User: I'm studying an 81-residue minibinder against an NTF2 fold domain-containing protein, and these are the starting sequences.
Target: MRIKDILPLIRLLLSSGDIGVSTNAMTTQLLEMTTARAIYFFMLLMLTQPACSQQLNDRTVLGRAYAEKELKFALGGKIQHNIIDNENAIIKDSVTAISIAEPILFSIYGKDNITRQRPYEIYFIDKYWVISGTLLENSVGGTFLIIVDARNSKIVK
Starting binder: DDDPFYVLRKRPDPDGEDASYLLLAVADTPEEALAYMEEYIASPDYDPDLDSIVVNVDGEEVEGVERVRRFLRLIRAALAA
Where on the target does the binder sit?

Reply: It covers a greasy helix face on the target (Ile3, Leu7, Ile10, Leu14) with charged Lys4, Arg11 and Asp18 around it, a second helix stretch from Ser94 to Ser99, and the strand from Tyr120 to Phe124. The binder's second strand pairs with that target strand through backbone hydrogen bonds, while its last helix lies against the greasy face. Everything here, poses and binding outcomes alike, is read from computed structures; nothing was measured in a laboratory.

User: Let's start in the binder's second strand. What does Leu23 to Ile do?

Reply: This mutant ranks lower than the parent sequence, which stays as it is. Leu23 rests against the target's Ile98 and Tyr120, and its backbone hydrogen-bonds with that of Tyr120. The mutant's modelled pose is too uncertain to read new contacts from. Isoleucine is just as greasy, so the likely issue is side-chain shape rather than polarity.

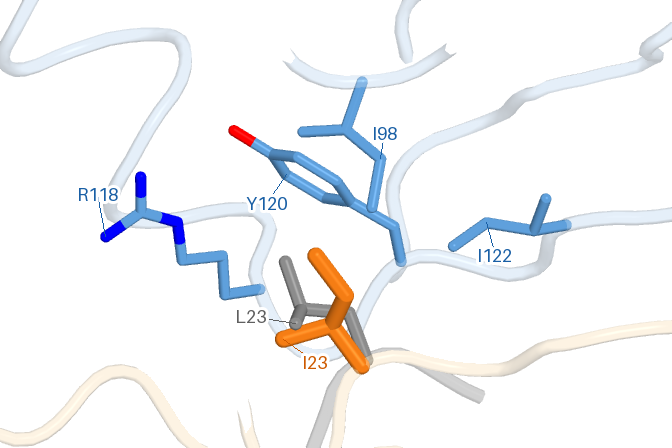
Leu23 to Ile near the target's Ile98, Arg118, Tyr120 and Ile122, with the old side chain gray, the new one orange and the target blue. Dashes in these pictures mark polar contacts in a single prediction; the discussion ignores those that don't recur across predictions.

User: Next, the binder's last helix. What about Arg67 to His?

Reply: The predicted effect is close to nil, so the parent sequence is kept. Arg67 forms a salt bridge with the target's Asp18, and His67 has no lasting contact in its place. Ala81, at the binder's end, also loses its contact with the target's Tyr40. Perhaps the salt bridge adds little to predicted binding here.

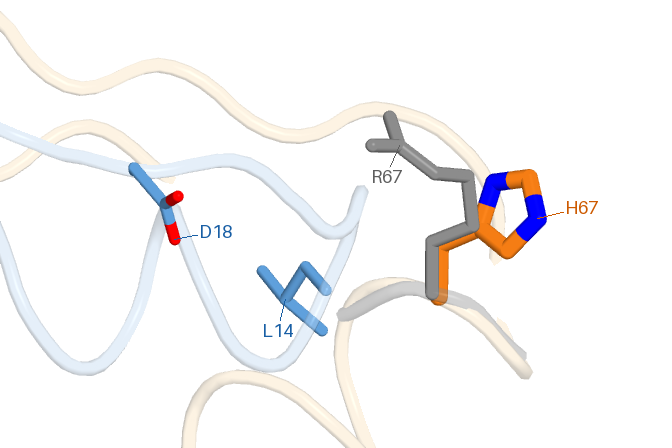
Arg67 to His, with the target's Leu14 and Asp18.

User: And Leu8 to Ile, in the first strand?

Reply: Predicted binding is essentially unchanged, and the mutation isn't carried forward. Leu8 only brushes the target's Ser94, Val95, Ile98 and Ile122; Ile8 still grazes Ser94 and Val95. One greasy side chain replaces another at a loose contact, which probably explains the small effect.

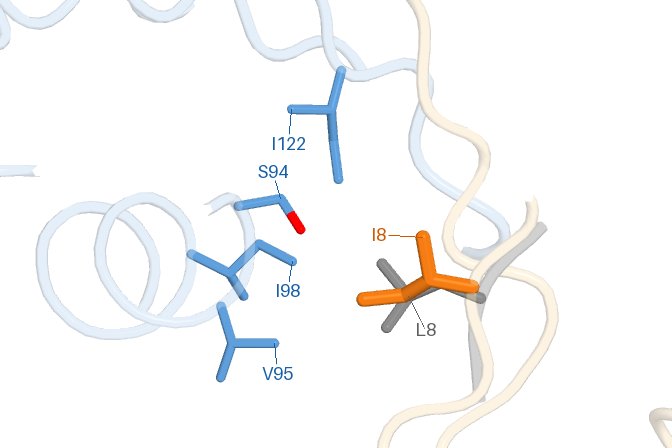
Leu8 to Ile beside the target's Ser94, Val95, Ile98 and Ile122.

User: Glu17 is in the loop before the second strand. What if it becomes Phe?

Reply: It ranks level with the parent sequence, which remains in place. Glu17 has only a glancing contact with the target's Phe124 and Lys127, and Phe17 finds nothing steady. Nearby, Asp18 loses its contact with the target's Ile125 and its hydrogen bond to the backbone of Asp126, and Ala81 again leaves Tyr40. Those losses don't show in the ranking, so they may matter little.

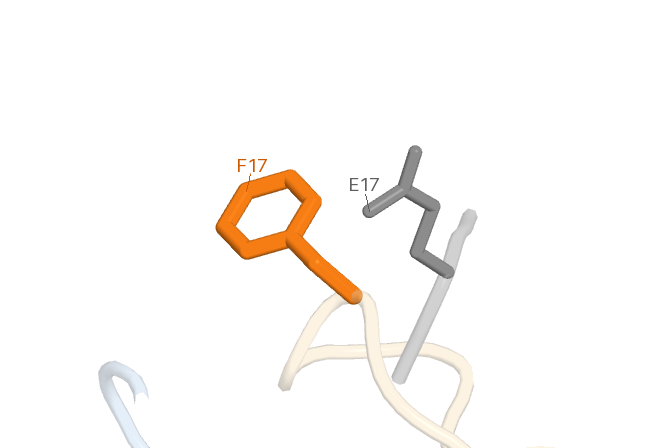
Glu17 to Phe in the binder's loop, with no target residue close enough to be drawn.

User: Back in the second strand, what does Tyr21 to Gly do?

Reply: Predicted binding is weaker, and the parent sequence stands. Tyr21 lies against the target's Ser94, Ile122 and Trp129, and its backbone bonds with that of Ile122. The new pose can't be trusted in detail, but glycine has no side chain to cover those residues, which probably accounts for the drop.

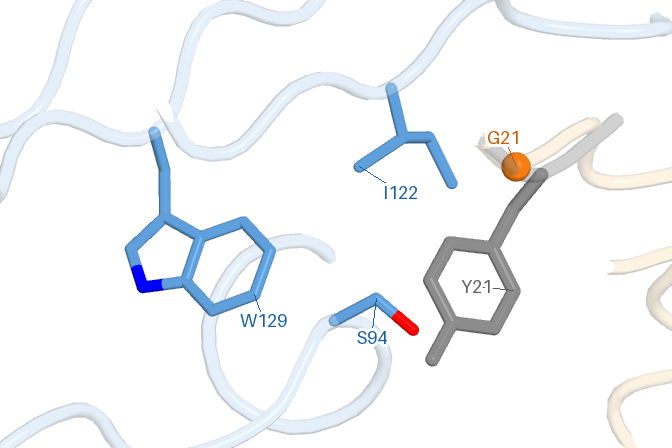
Tyr21 to Gly, with the target's Ser94, Ile122 and Trp129.

User: Tyr6 is another tyrosine, in the first strand. How does Tyr6 to Val fare?

Reply: The predicted effect is negative, so Tyr6 stays. It sits against the target's Val95. No dependable pose exists for the mutant, but valine is smaller and has no hydroxyl, so it likely covers less of this helix.

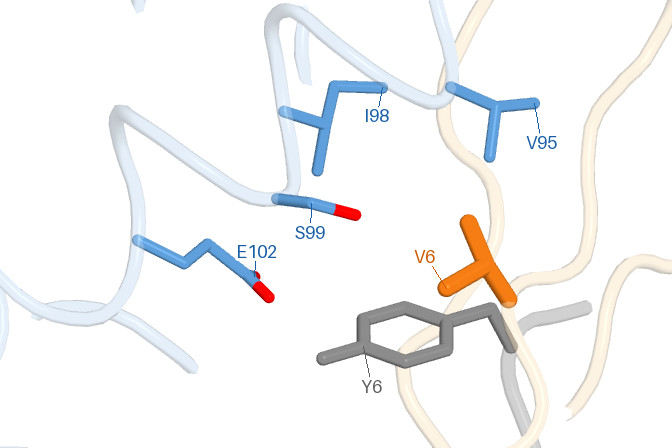
Tyr6 to Val near the target's Val95, Ile98, Ser99 and Glu102.

User: Does Phe5 to Val, right beside it, do anything?

Reply: It makes no real difference to the ranking, and the parent sequence is unchanged. Phe5 is pressed against the target's Ile3, which Val5 touches only lightly. Asp18 also loses its contacts with Ile125 and Asp126. The edge of the greasy patch seems to tolerate a smaller side chain.

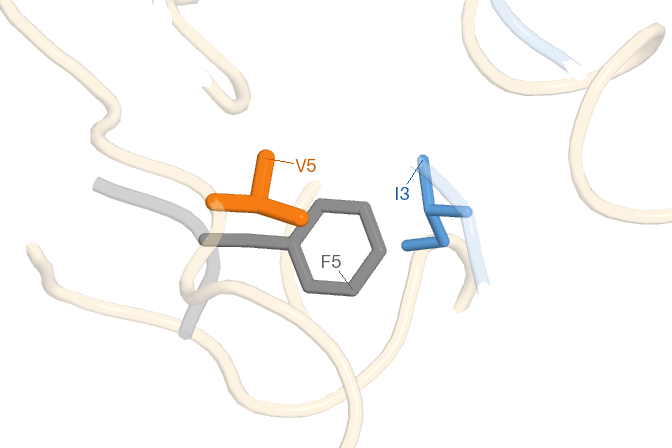
Phe5 to Val beside the target's Ile3.

User: What about Ser20 to Pro, at the start of the second strand?

Reply: This mutant ranks lower, and Ser20 is retained. Ser20 contacts the target's Tyr123, and the mutant gives no reliable pose to compare. Proline lacks the backbone NH that strands use for pairing, so it may disturb this strand.

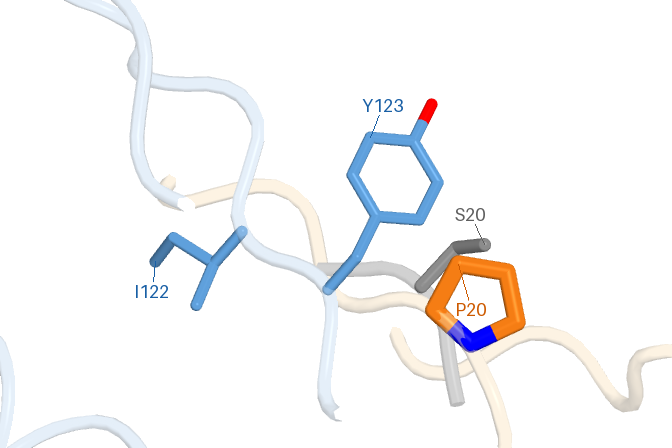
Ser20 to Pro, with the target's Ile122 and Tyr123.

User: Now a double mutant: Phe5 to Ile together with Leu24 to Val.

Reply: Predicted binding stays about where it was, so neither mutation is adopted. Ile5 keeps the contact with the target's Ile3, and Val24 skims Pro119 just as Leu24 does. Both swaps are greasy for greasy, which fits the flat result.

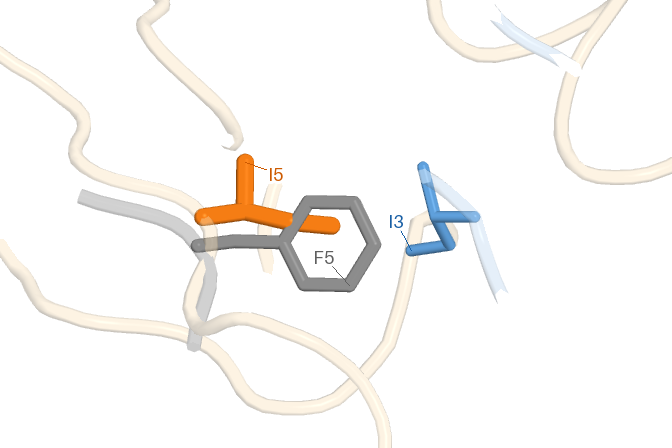
Phe5 to Ile against the target's Ile3.

User: Another pair: Asp58 to Asn, in a loop, and Leu79 to His, in the last helix.

Reply: The pair ranks higher, and both mutations enter the parent sequence. Asp58 lies against the target's Lys4, while Asn58 has only light contact with Lys4 and Leu7. Leu79 grazes Met1, Ile3 and Ile6, whereas His79 settles firmly on Ile3. Asp18 loses its contacts with Ile125 and Asp126. The firmer hold on Ile3 may help, but the two mutations came together, so the gain can't be assigned to either.

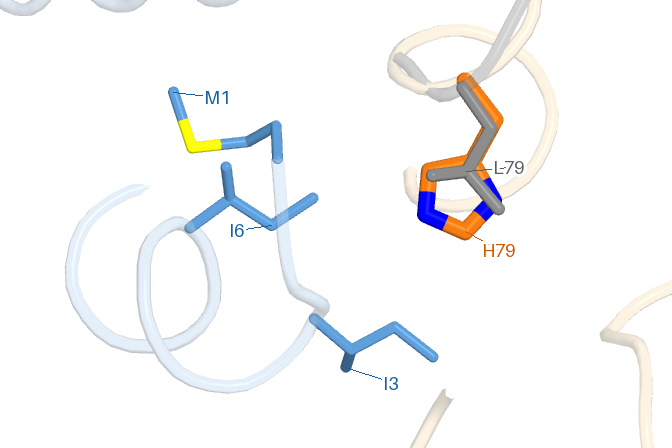
Leu79 to His, with the target's Met1, Ile3 and Ile6.

User: With Asn58 and His79 in place, what does Ala19 to Pro do in the loop before the second strand?

Reply: The predicted effect is positive, and Pro19 joins the parent sequence. The contacts don't explain it: neither Ala19 in this parent nor Pro19 touches the target steadily. Proline is more rigid, so a steadier loop is possible, but that is a guess.

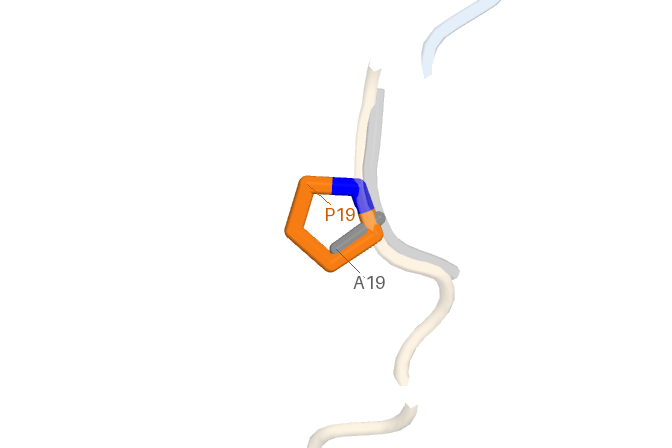
Ala19 to Pro in the binder's loop, with no target residue close enough to be drawn.

User: And Tyr6 to Ala combined with Leu23 to Lys?

Reply: This double mutant ranks far lower, and the parent sequence holds. There, Tyr6 contacts the target's Val95 and hydrogen-bonds to Ser99, while Leu23 covers Ile98 and Tyr120. The new pose is unreliable. Alanine is small and lysine puts a charge among greasy residues, so both changes look unfavorable, though their shares can't be separated.

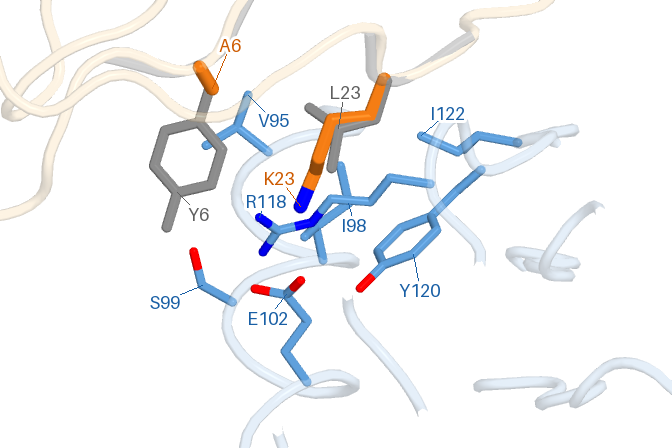
Tyr6 to Ala and Leu23 to Lys, near the target's Val95, Ile98, Ser99, Tyr120 and Ile122.

User: What about Ala78 to Gln with His79 to Thr, in the last helix?

Reply: The ranking barely moves, and the parent sequence keeps Ala78 and His79. Ala78 touches the target's Ile39 and Met43; Gln78 turns up against Ile10 instead. His79 gives up Ile3 for a Thr79 that only skirts Met1 and Ile6. One contact may offset another, so this end of the helix looks tolerant.

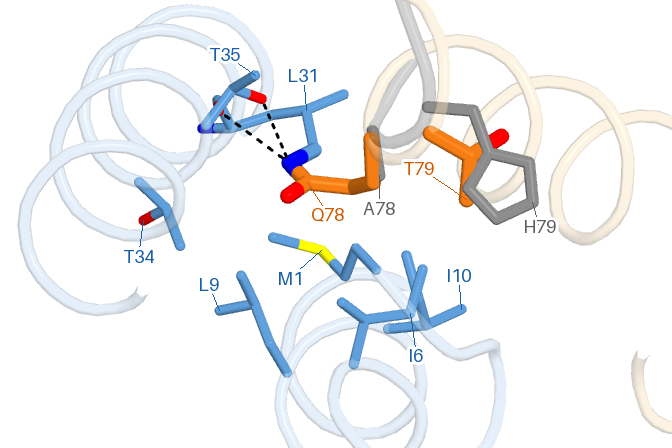
Ala78 to Gln and His79 to Thr, with the target's Met1, Ile6, Ile10 and Thr35 among the residues drawn.

User: Then Leu22 to Arg with Asn56 to Phe, on the second and third strands?

Reply: Predicted binding is much weaker, and neither mutation is kept. Leu22 rests on the target's Pro119 and Glu121, and Asn56 on Val95. The mutant's pose is too unsure to show what replaces them. Arginine's charge could in principle suit Glu121, but any such benefit doesn't rescue the pair, and the blame can't be divided.

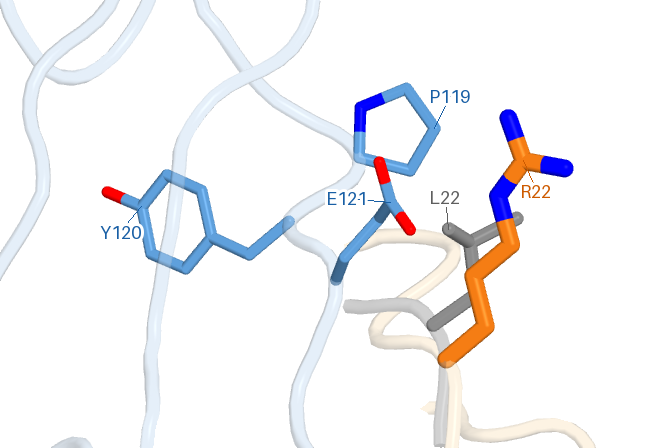
Leu22 to Arg, with the target's Pro119, Tyr120 and Glu121.

User: Tyr21 again, this time Tyr21 to Glu.

Reply: It ranks higher, so Glu21 is carried forward. In the parent, Tyr21 contacts the target's Ser94 and Ile122. Glu21 keeps Ile122, including the backbone hydrogen bond, and gains a hydrogen bond to Ser94. That polar match may outweigh what fades elsewhere: Asn58 near Lys4 and Val62 on Leu14.

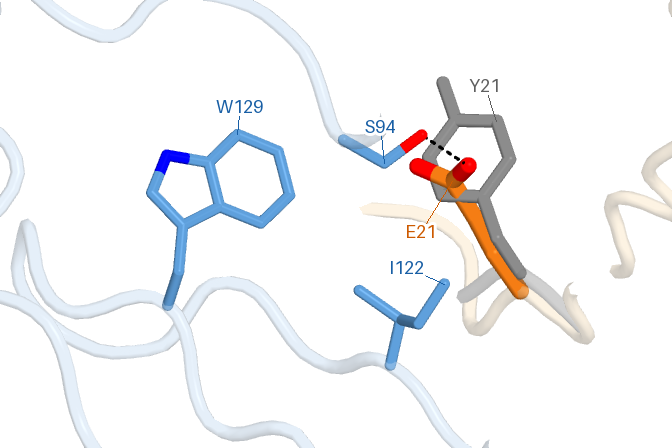
Tyr21 to Glu, with the target's Ser94, Ile122 and Trp129.

User: And Tyr6 to Lys, with Glu21 now in the parent sequence?

Reply: Predicted binding is weaker, and Tyr6 remains. Lys6 still lies along the target's Val95 but loses the hydrogen bond to Ser99. Contact with Val95 alone seems not to be enough; the aromatic ring and the link to Ser99 may both count.

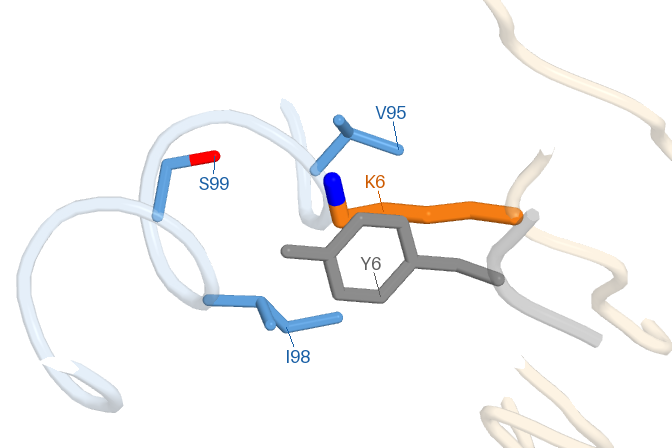
Tyr6 to Lys, with the target's Val95, Ile98 and Ser99.

User: Which sequence comes out on top overall?

Reply: The one carrying Asp58 to Asn, Leu79 to His, Ala19 to Pro and Tyr21 to Glu. It ranks far higher than the starting design, and its interface is modelled with confidence, though whether it truly binds is unknown.
Final binder: DDDPFYVLRKRPDPDGEDPSELLLAVADTPEEALAYMEEYIASPDYDPDLDSIVVNVNGEEVEGVERVRRFLRLIRAAHAA

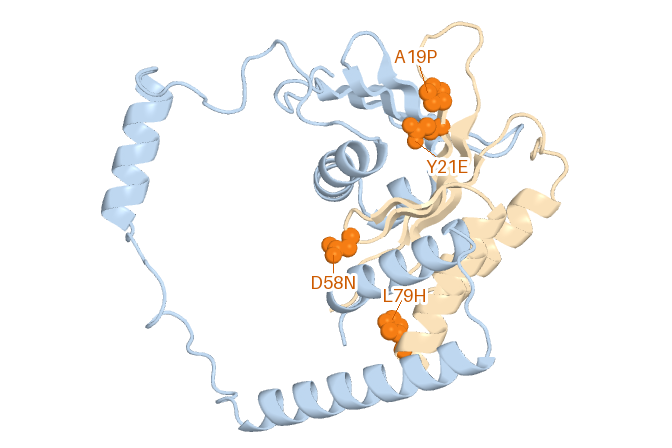
The whole final complex, target pale blue and binder pale orange, with the side chains that differ from the start as orange spheres.

User: So what does this target want from a binder?

Reply: The predictions favor a second strand that pairs with the target's strand and carries the right side chains. Position 23 wants leucine against Ile98 and Tyr120: isoleucine ranks lower, and lysine appears only in a pair that fails badly. Position 21 wants a side chain that reaches Ser94 and Ile122, with glutamate ahead of tyrosine and glycine behind it. Proline is best avoided at position 20, yet it is favored at 19, in the loop.

On the first strand, position 6 wants tyrosine, for Val95 and Ser99. Valine and lysine each rank lower, and alanine was seen only in a failing pair. Leu22 and Asn56 are safest left alone, though they were changed only together.

Other places are forgiving. Position 5 accepts phenylalanine or valine, and probably isoleucine, against Ile3. Leu8 and Arg67 can change with little predicted cost. Asn58 and His79 help as a pair, but His79 isn't clearly essential, since threonine there, alongside Gln78, ranks about level.